# A nanobody against a Thiomicrorhabdus c-type cytochrome

A cysteine from the classic heme-attachment motif, Cys-X-X-Cys-His, marks this site on a c-type cytochrome from Thiomicrorhabdus. The binder is a nanobody, numbered sequentially along its chain rather than by an antibody scheme. All structures and outcomes here come from computer prediction, and none has been confirmed by experiment.

Target: MPKVVEEAKEAVEQEVAAQVEKASEQVKEVVNAPAPEPAAVSGDKVYATCVGCHGAQGEGGVGPKLAGQAVDAVVDKLQRYKAGEQIGPLTGMMAPMASGLSDADMQAVAEYVNQL

Starting binder: QVQLQESGGGLVQAGGSLRLSCAASGNISSLNFEGWYRQAPGKEREFVAGIFRGETEYADSVKGRFTISRDNAKNTVYLQMNSLKPEDTAVYYCAAVSFRYRASYWGQGTQVTVSS

Structure prediction before any mutation:
């Protein structure tokens, strides 16, 4: 009795493992496939909405210079603006701009301005 | 487009007052922000005062001394500067931003010189 049950259990475990491996390979293929829409978030395209205040090269203007700022610092400030934190005299302008950004948008734009 | 023209600058003794004007013309209904910046010789341009969605903001260095206001009938923004100090000496620039057109607009600047 125990030997027959143990052999059946091992056969089921091997079949489950093989199906998991096949499913894992299918997930890898889907994850690596290009997205059906044309983009990962592009930091330069997110930045287009910031140009009026921060300049085309992040050099500043109405808003402060962003060029070369650390990625984590930019993301932190955008998240704080989105959360409604009062950071400075122009928070009322930046909060609506940040509220439209996803976390992925914030990361992409931060990496973009860091390289300026 | 939008054109901004500053006026009202000049030479004044410390403790005195000046009123700057910024007349706006063109597609002014698109403006979301109007404000004043200043640049002293050898320094970066800095925020002085602004109006956004009817609310005013001030740099800490001018709070209690400067007042920004708008005359909607004349499409003119004013900066009343009281208790002027030599460190207020700068070229003062009017600025505006349109979120719709992703653009900022600047005047040519007006010199304010505060003598001790």

Each variant makes swaps in the incumbent, the best design so far, and is compared with it.

## 1. Ser104Thr

Ser104, in CDR3, grazes target Gly52 and Val62. Does Ser104Thr damage the interface?

Yes, predicted binding suffers, and no reliable pose emerges. Threonine's branch close to the backbone may fit poorly here.

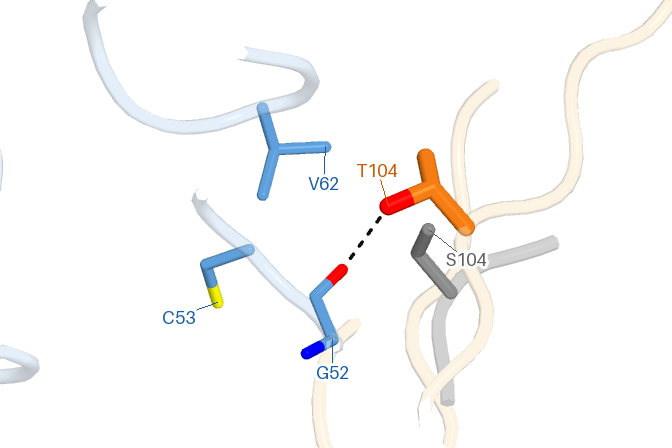
Ser104Thr near target Gly52, Cys53 and Val62, with the old side chain gray, the new one orange and target residues blue. Throughout, dashed lines are the polar contacts of just the one model drawn; a bond that most other predictions lack is treated as absent in the text.

## 2. Val97Gly

Val97, in CDR3, rests against target Cys53 and Val62. Does Val97Gly strengthen binding?

No, predicted binding gets far weaker, and the binder's placement becomes uncertain. Removing the side chain probably leaves a hollow in a nonpolar contact.

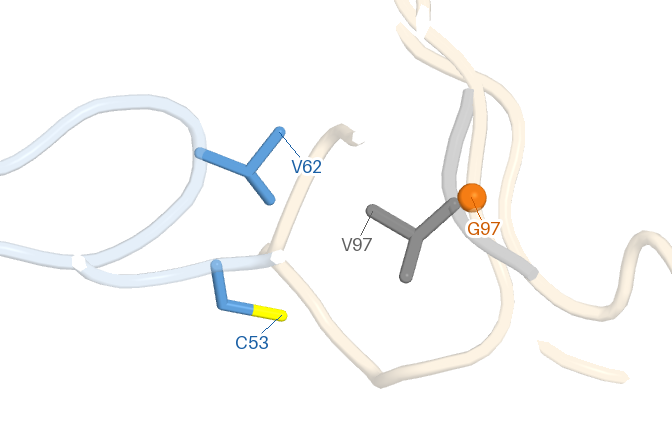
Val97Gly, laid onto the incumbent's pose, near target Cys53 and Val62.

## 3. Arg102His

Arg102, in CDR3, brushes target Ala48 and Gly52. Does Arg102His hurt binding?

No, it is essentially neutral in the prediction. Histidine leans on target Thr49, apparently trading one minor contact for another. The incumbent stays.

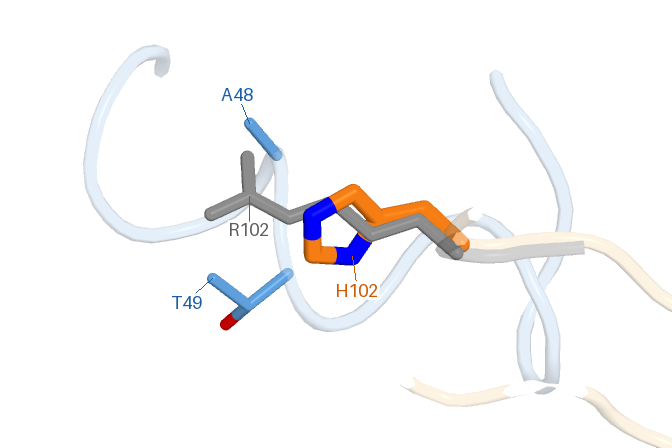
Arg102His near target Ala48 and Thr49.

## 4. Val97Ile/Phe99Met

Val97 touches target Cys53 and Val62, while Phe99, also in CDR3, has no consistent partner. If Val97Ile/Phe99Met were made, would binding suffer?

Yes, it is expected to, and no dependable pose remains. Isoleucine may crowd a space that suits valine, but the methionine could also be responsible.

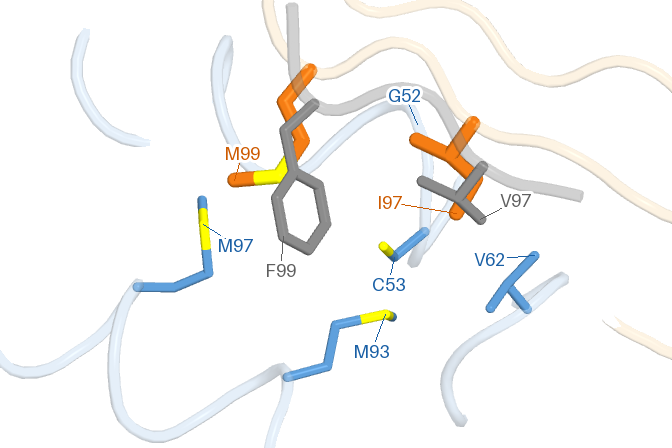
Val97Ile/Phe99Met near target Cys53, Val62, Met93 and Met97.

## 5. Ser104Gln

Ser104 still only skims target Gly52 and Val62. Does Ser104Gln damage the interface?

No, it greatly benefits predicted binding and becomes the incumbent. Glutamine hydrogen-bonds to the backbone of both target residues. Its longer, flexible side chain probably carries an amide to groups that serine and threonine cannot easily reach.

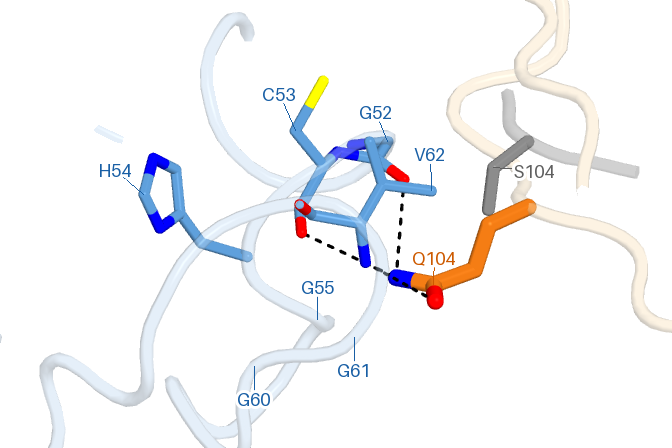
Ser104Gln near target Gly52, Cys53, Gly60 and Val62.

## 6. Phe52His

Phe52, in CDR2, lies against target Gly92 and Met93. Does Phe52His strengthen binding?

No, computed binding stays about the same, so the incumbent stands. Histidine keeps only the Met93 contact, which suggests that a smaller, more polar ring suffices.

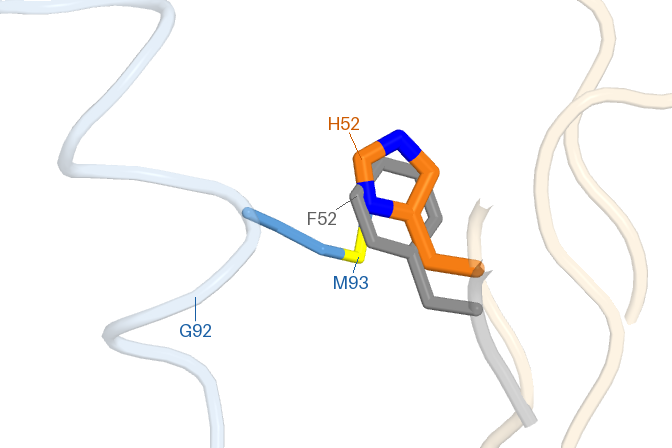
Phe52His near target Gly92 and Met93.

## 7. Phe52Val

The incumbent retains Phe52 against target Gly92 and Met93. Does Phe52Val hurt binding?

No, the predicted effect is about neutral, and the swap is not kept. Valine preserves both contacts, and binder Arg53 now settles against target Pro96. Position 52 apparently needs no ring at all.

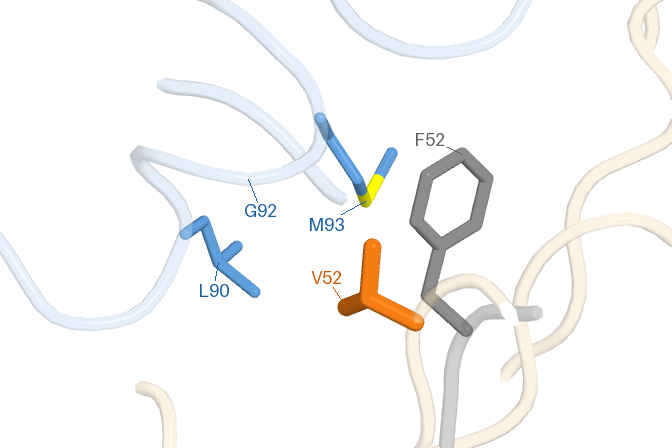
Phe52Val near target Leu90, Gly92 and Met93.

## 8. Arg53Thr/Glu57Leu

In CDR2, Arg53 lightly touches target Pro96, and Glu57 grazes target Pro89. Would binding suffer with Arg53Thr/Glu57Leu?

No, predicted binding improves, and both swaps enter the incumbent. Thr53 has no lasting contact, while Leu57 meets target Met93. Leucine plausibly suits this greasy patch better than a charged glutamate, though neither swap is tested alone.

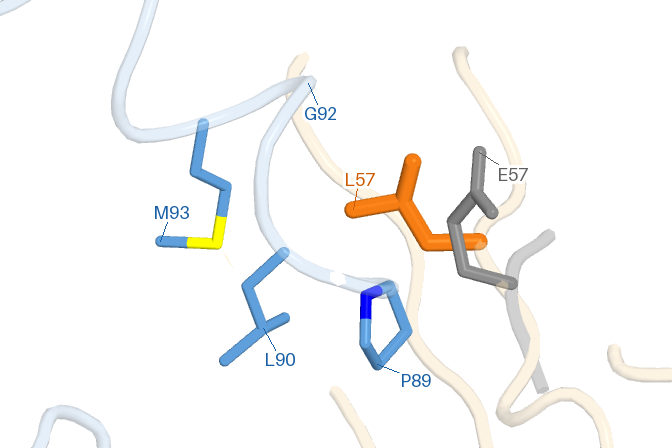
Glu57Leu near target Pro89, Leu90, Gly92 and Met93.

## 9. Phe33Leu/Arg102Gln

Phe33, in CDR1, bridges target Val62 and Met93, and Arg102 now rests on target Val51. Does Phe33Leu/Arg102Gln damage the interface?

Yes, modelled binding suffers. Gln102 touches target Ala48 and both contacts and hydrogen-bonds to the backbone of Thr49, Val51 and Gly52, but Leu33 keeps only Met93. Losing the bridge to Val62 may outweigh those gains, although the two effects cannot be separated.

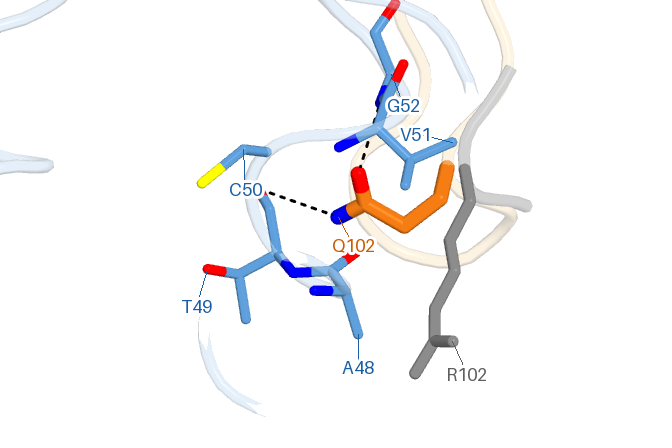
Arg102Gln near target Ala48, Thr49, Val51 and Gly52.

## 10. Phe33Gln

Phe33 spans target Val62 and Met93. Does Phe33Gln strengthen binding?

No, predicted binding is far weaker, with no trustworthy pose. A polar amide is probably a poor substitute for a broad ring between two hydrophobic side chains.

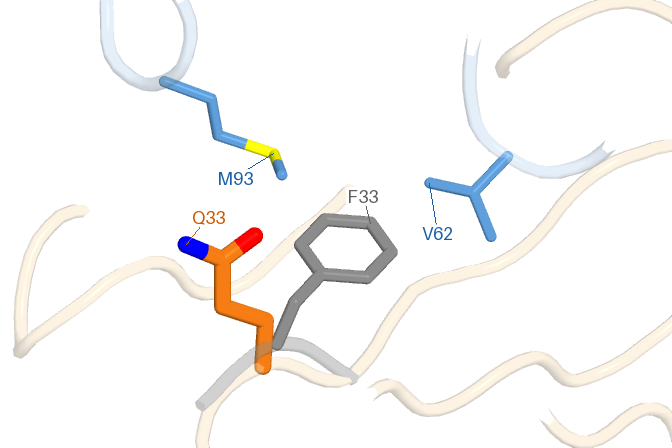
Phe33Gln, laid onto the incumbent's pose, near target Val62 and Met93.

## 11. Leu57Ile/Arg102Lys

Leu57 contacts target Met93, and Arg102 contacts target Val51. Does Leu57Ile/Arg102Lys hurt binding?

Yes, binding is predicted to suffer. Both new residues keep the same partners, so the contacts do not explain the loss.

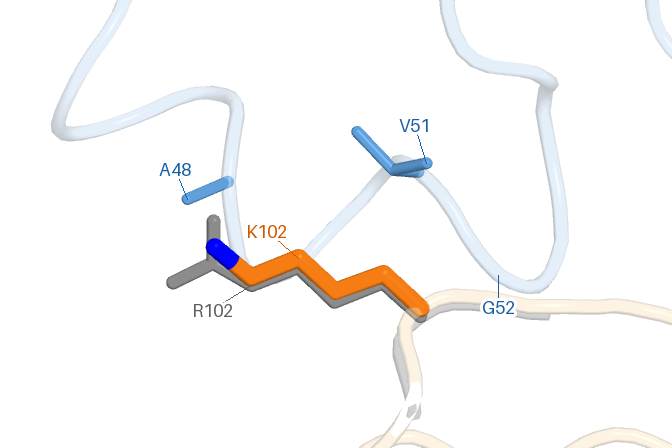
Arg102Lys near target Ala48, Val51 and Gly52.

## 12. Phe99Val

In this incumbent, Phe99 leans on target Met97. If Phe99Val were made, would binding suffer?

No, it is expected to hold steady, and the incumbent stays. Valine touches target Thr49 instead, while binder Leu57 picks up target Gly92. The ring's contact with Met97 seems replaceable.

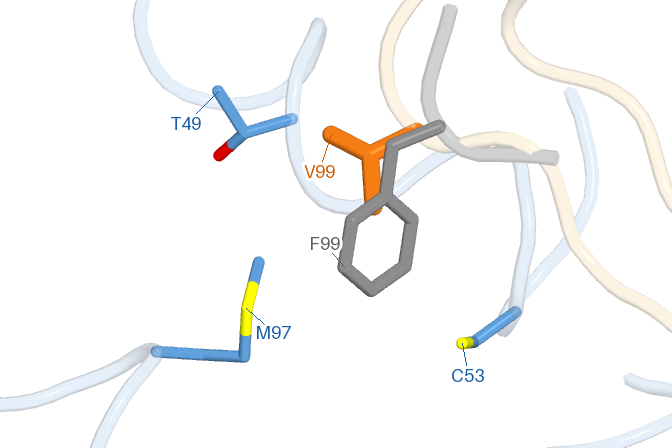
Phe99Val near target Thr49, Cys53 and Met97.

## 13. Leu57Ile/Arg102Gly

Leu57 sits against target Met93, and Arg102 against target Val51. Does Leu57Ile/Arg102Gly damage the interface?

Yes, computed binding weakens. Ile57 shifts to target Pro89, and Gly102 only brushes Val51 and Gly52. Both variants containing Ile57 fall behind, hinting that leucine's shape fits better, but both also lose Arg102.

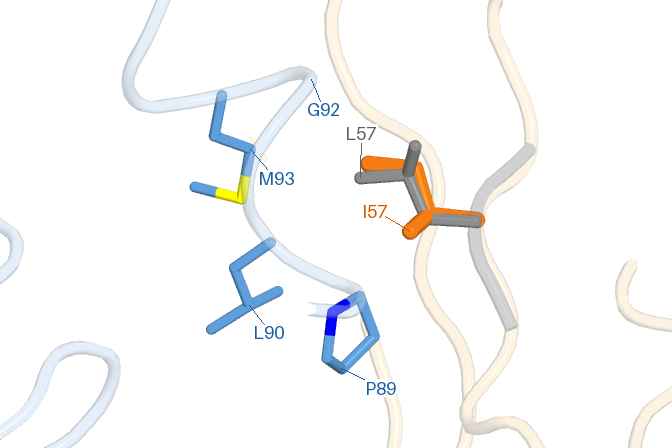
Leu57Ile near target Pro89, Leu90, Gly92 and Met93.

## 14. Phe33Glu/Arg102Tyr

Phe33 touches target Val62 and Met93, while Arg102 touches target Val51. Does Phe33Glu/Arg102Tyr strengthen binding?

No, predicted binding gets far weaker, and the pose becomes unreliable. Placing a charge in the nonpolar patch is the likelier cause, given the result with Phe33Gln, but tyrosine may contribute.

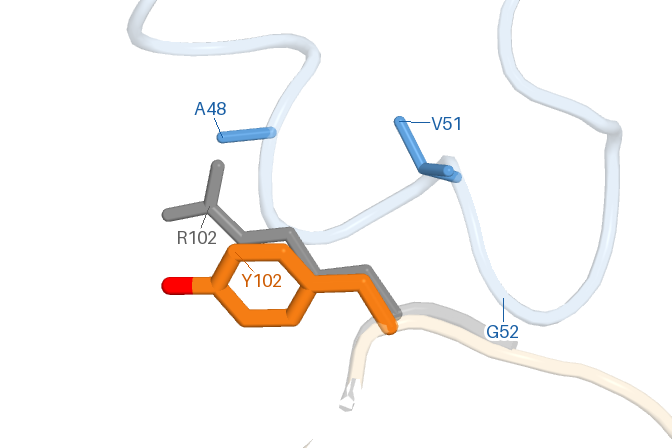
Arg102Tyr, laid onto the incumbent's pose, near target Ala48, Val51 and Gly52.

## 15. Val97Pro

Val97 now nestles against target Gly52, Cys53 and Val62. Does Val97Pro hurt binding?

Yes, predicted binding suffers badly, and no convincing placement is found. Proline is nonpolar, but it lacks a backbone NH and restricts the chain, which may distort the base of CDR3 and spoil valine's close fit.

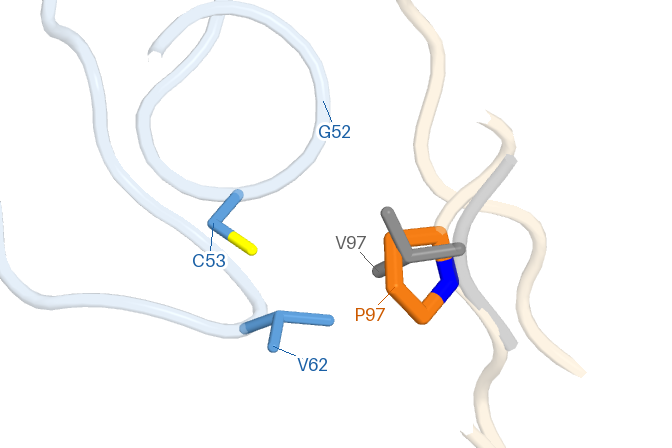
Val97Pro, laid onto the incumbent's pose, near target Gly52, Cys53 and Val62.

## 16. Phe33Lys

Phe33 lies across target Val62 and Met93. Would binding suffer with Phe33Lys?

Yes, a large loss is predicted, with no settled pose. Despite its hydrocarbon stem, lysine has a charged tip and no flat face, so it probably cannot cover these residues as phenylalanine does.

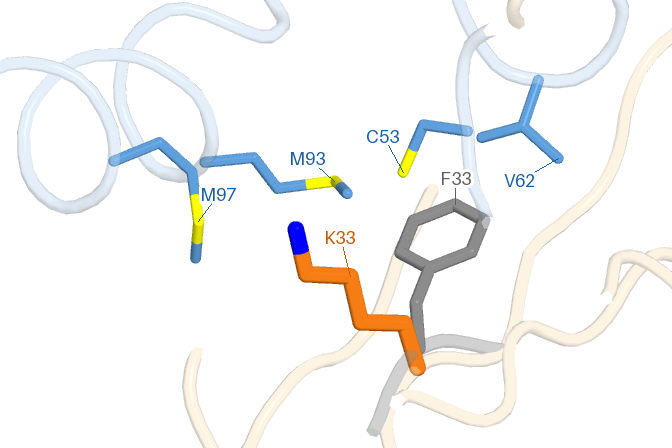
Phe33Lys, laid onto the incumbent's pose, near target Cys53, Val62, Met93 and Met97.

## 17. Leu57Gln/Ala103Leu

Leu57 rests on target Met93, and Ala103, in CDR3, skims target Gly52. Does Leu57Gln/Ala103Leu damage the interface?

Yes, modelled binding suffers. Gln57 leaves Met93 and merely grazes target Pro89 and Gly92, while Leu103 still only skims Gly52. The lost hydrophobic contact is a plausible cause, though neither swap is isolated.

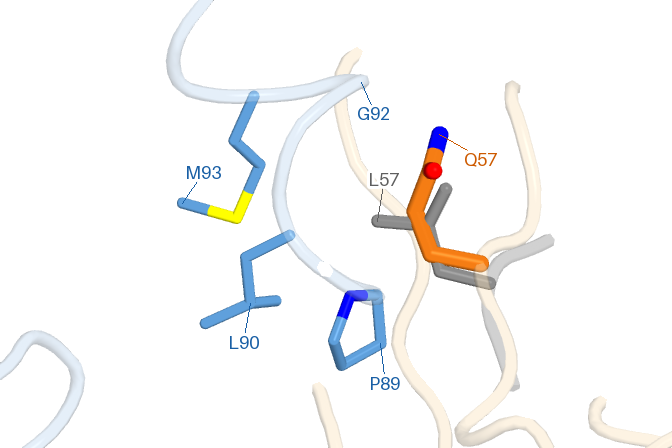
Leu57Gln near target Pro89, Leu90, Gly92 and Met93.

## The resulting design

The best design overall is variant 8, carrying Arg53Thr/Glu57Leu/Ser104Gln. Its predicted binding is far better than that of the start, with moderate confidence in the modelled interface.

Final binder: QVQLQESGGGLVQAGGSLRLSCAASGNISSLNFEGWYRQAPGKEREFVAGIFTGETLYADSVKGRFTISRDNAKNTVYLQMNSLKPEDTAVYYCAAVSFRYRAQYWGQGTQVTVSS

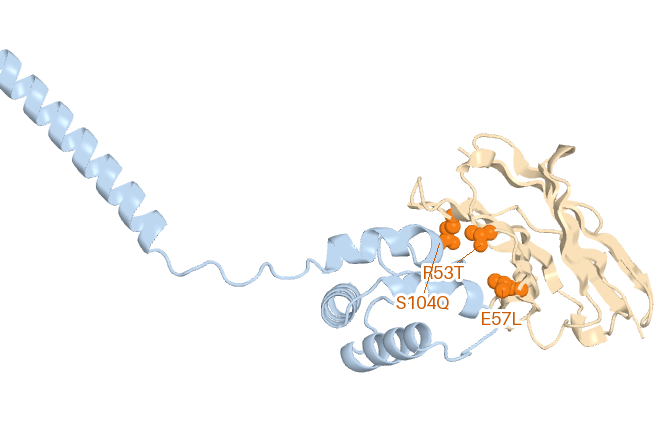
The final complex, with the target pale blue, the binder pale orange and side chains that differ from the start as orange spheres.

## What this target wants

The predictions favor nonpolar cover over target Val62 and Met93, together with hydrogen bonds to the nearby backbone. Binder Phe33 supplies a broad ring across both residues, and Val97 a compact fit against target Gly52, Cys53 and Val62. Gln104 brings a long-reaching amide, which in the final model bonds to the backbone of target Gly52, Cys53, Gly60 and Val62.

Leucine at binder position 57 appears to suit target Met93, though the evidence comes only from paired swaps. Positions 52, 99 and 102 each tolerate some change. The framework residues also take part but are never varied: Tyr37 hydrogen-bonds to the backbone of target Val62, Phe47 covers Pro89 and Leu90, and Trp106 meets Gly61 and Val62.

In the binder, the predictions argue against polar or charged side chains at 33, glycine or proline at 97, and threonine at 104. Less firmly, they discourage leucine at 33, isoleucine at 97, and isoleucine or glutamine at 57.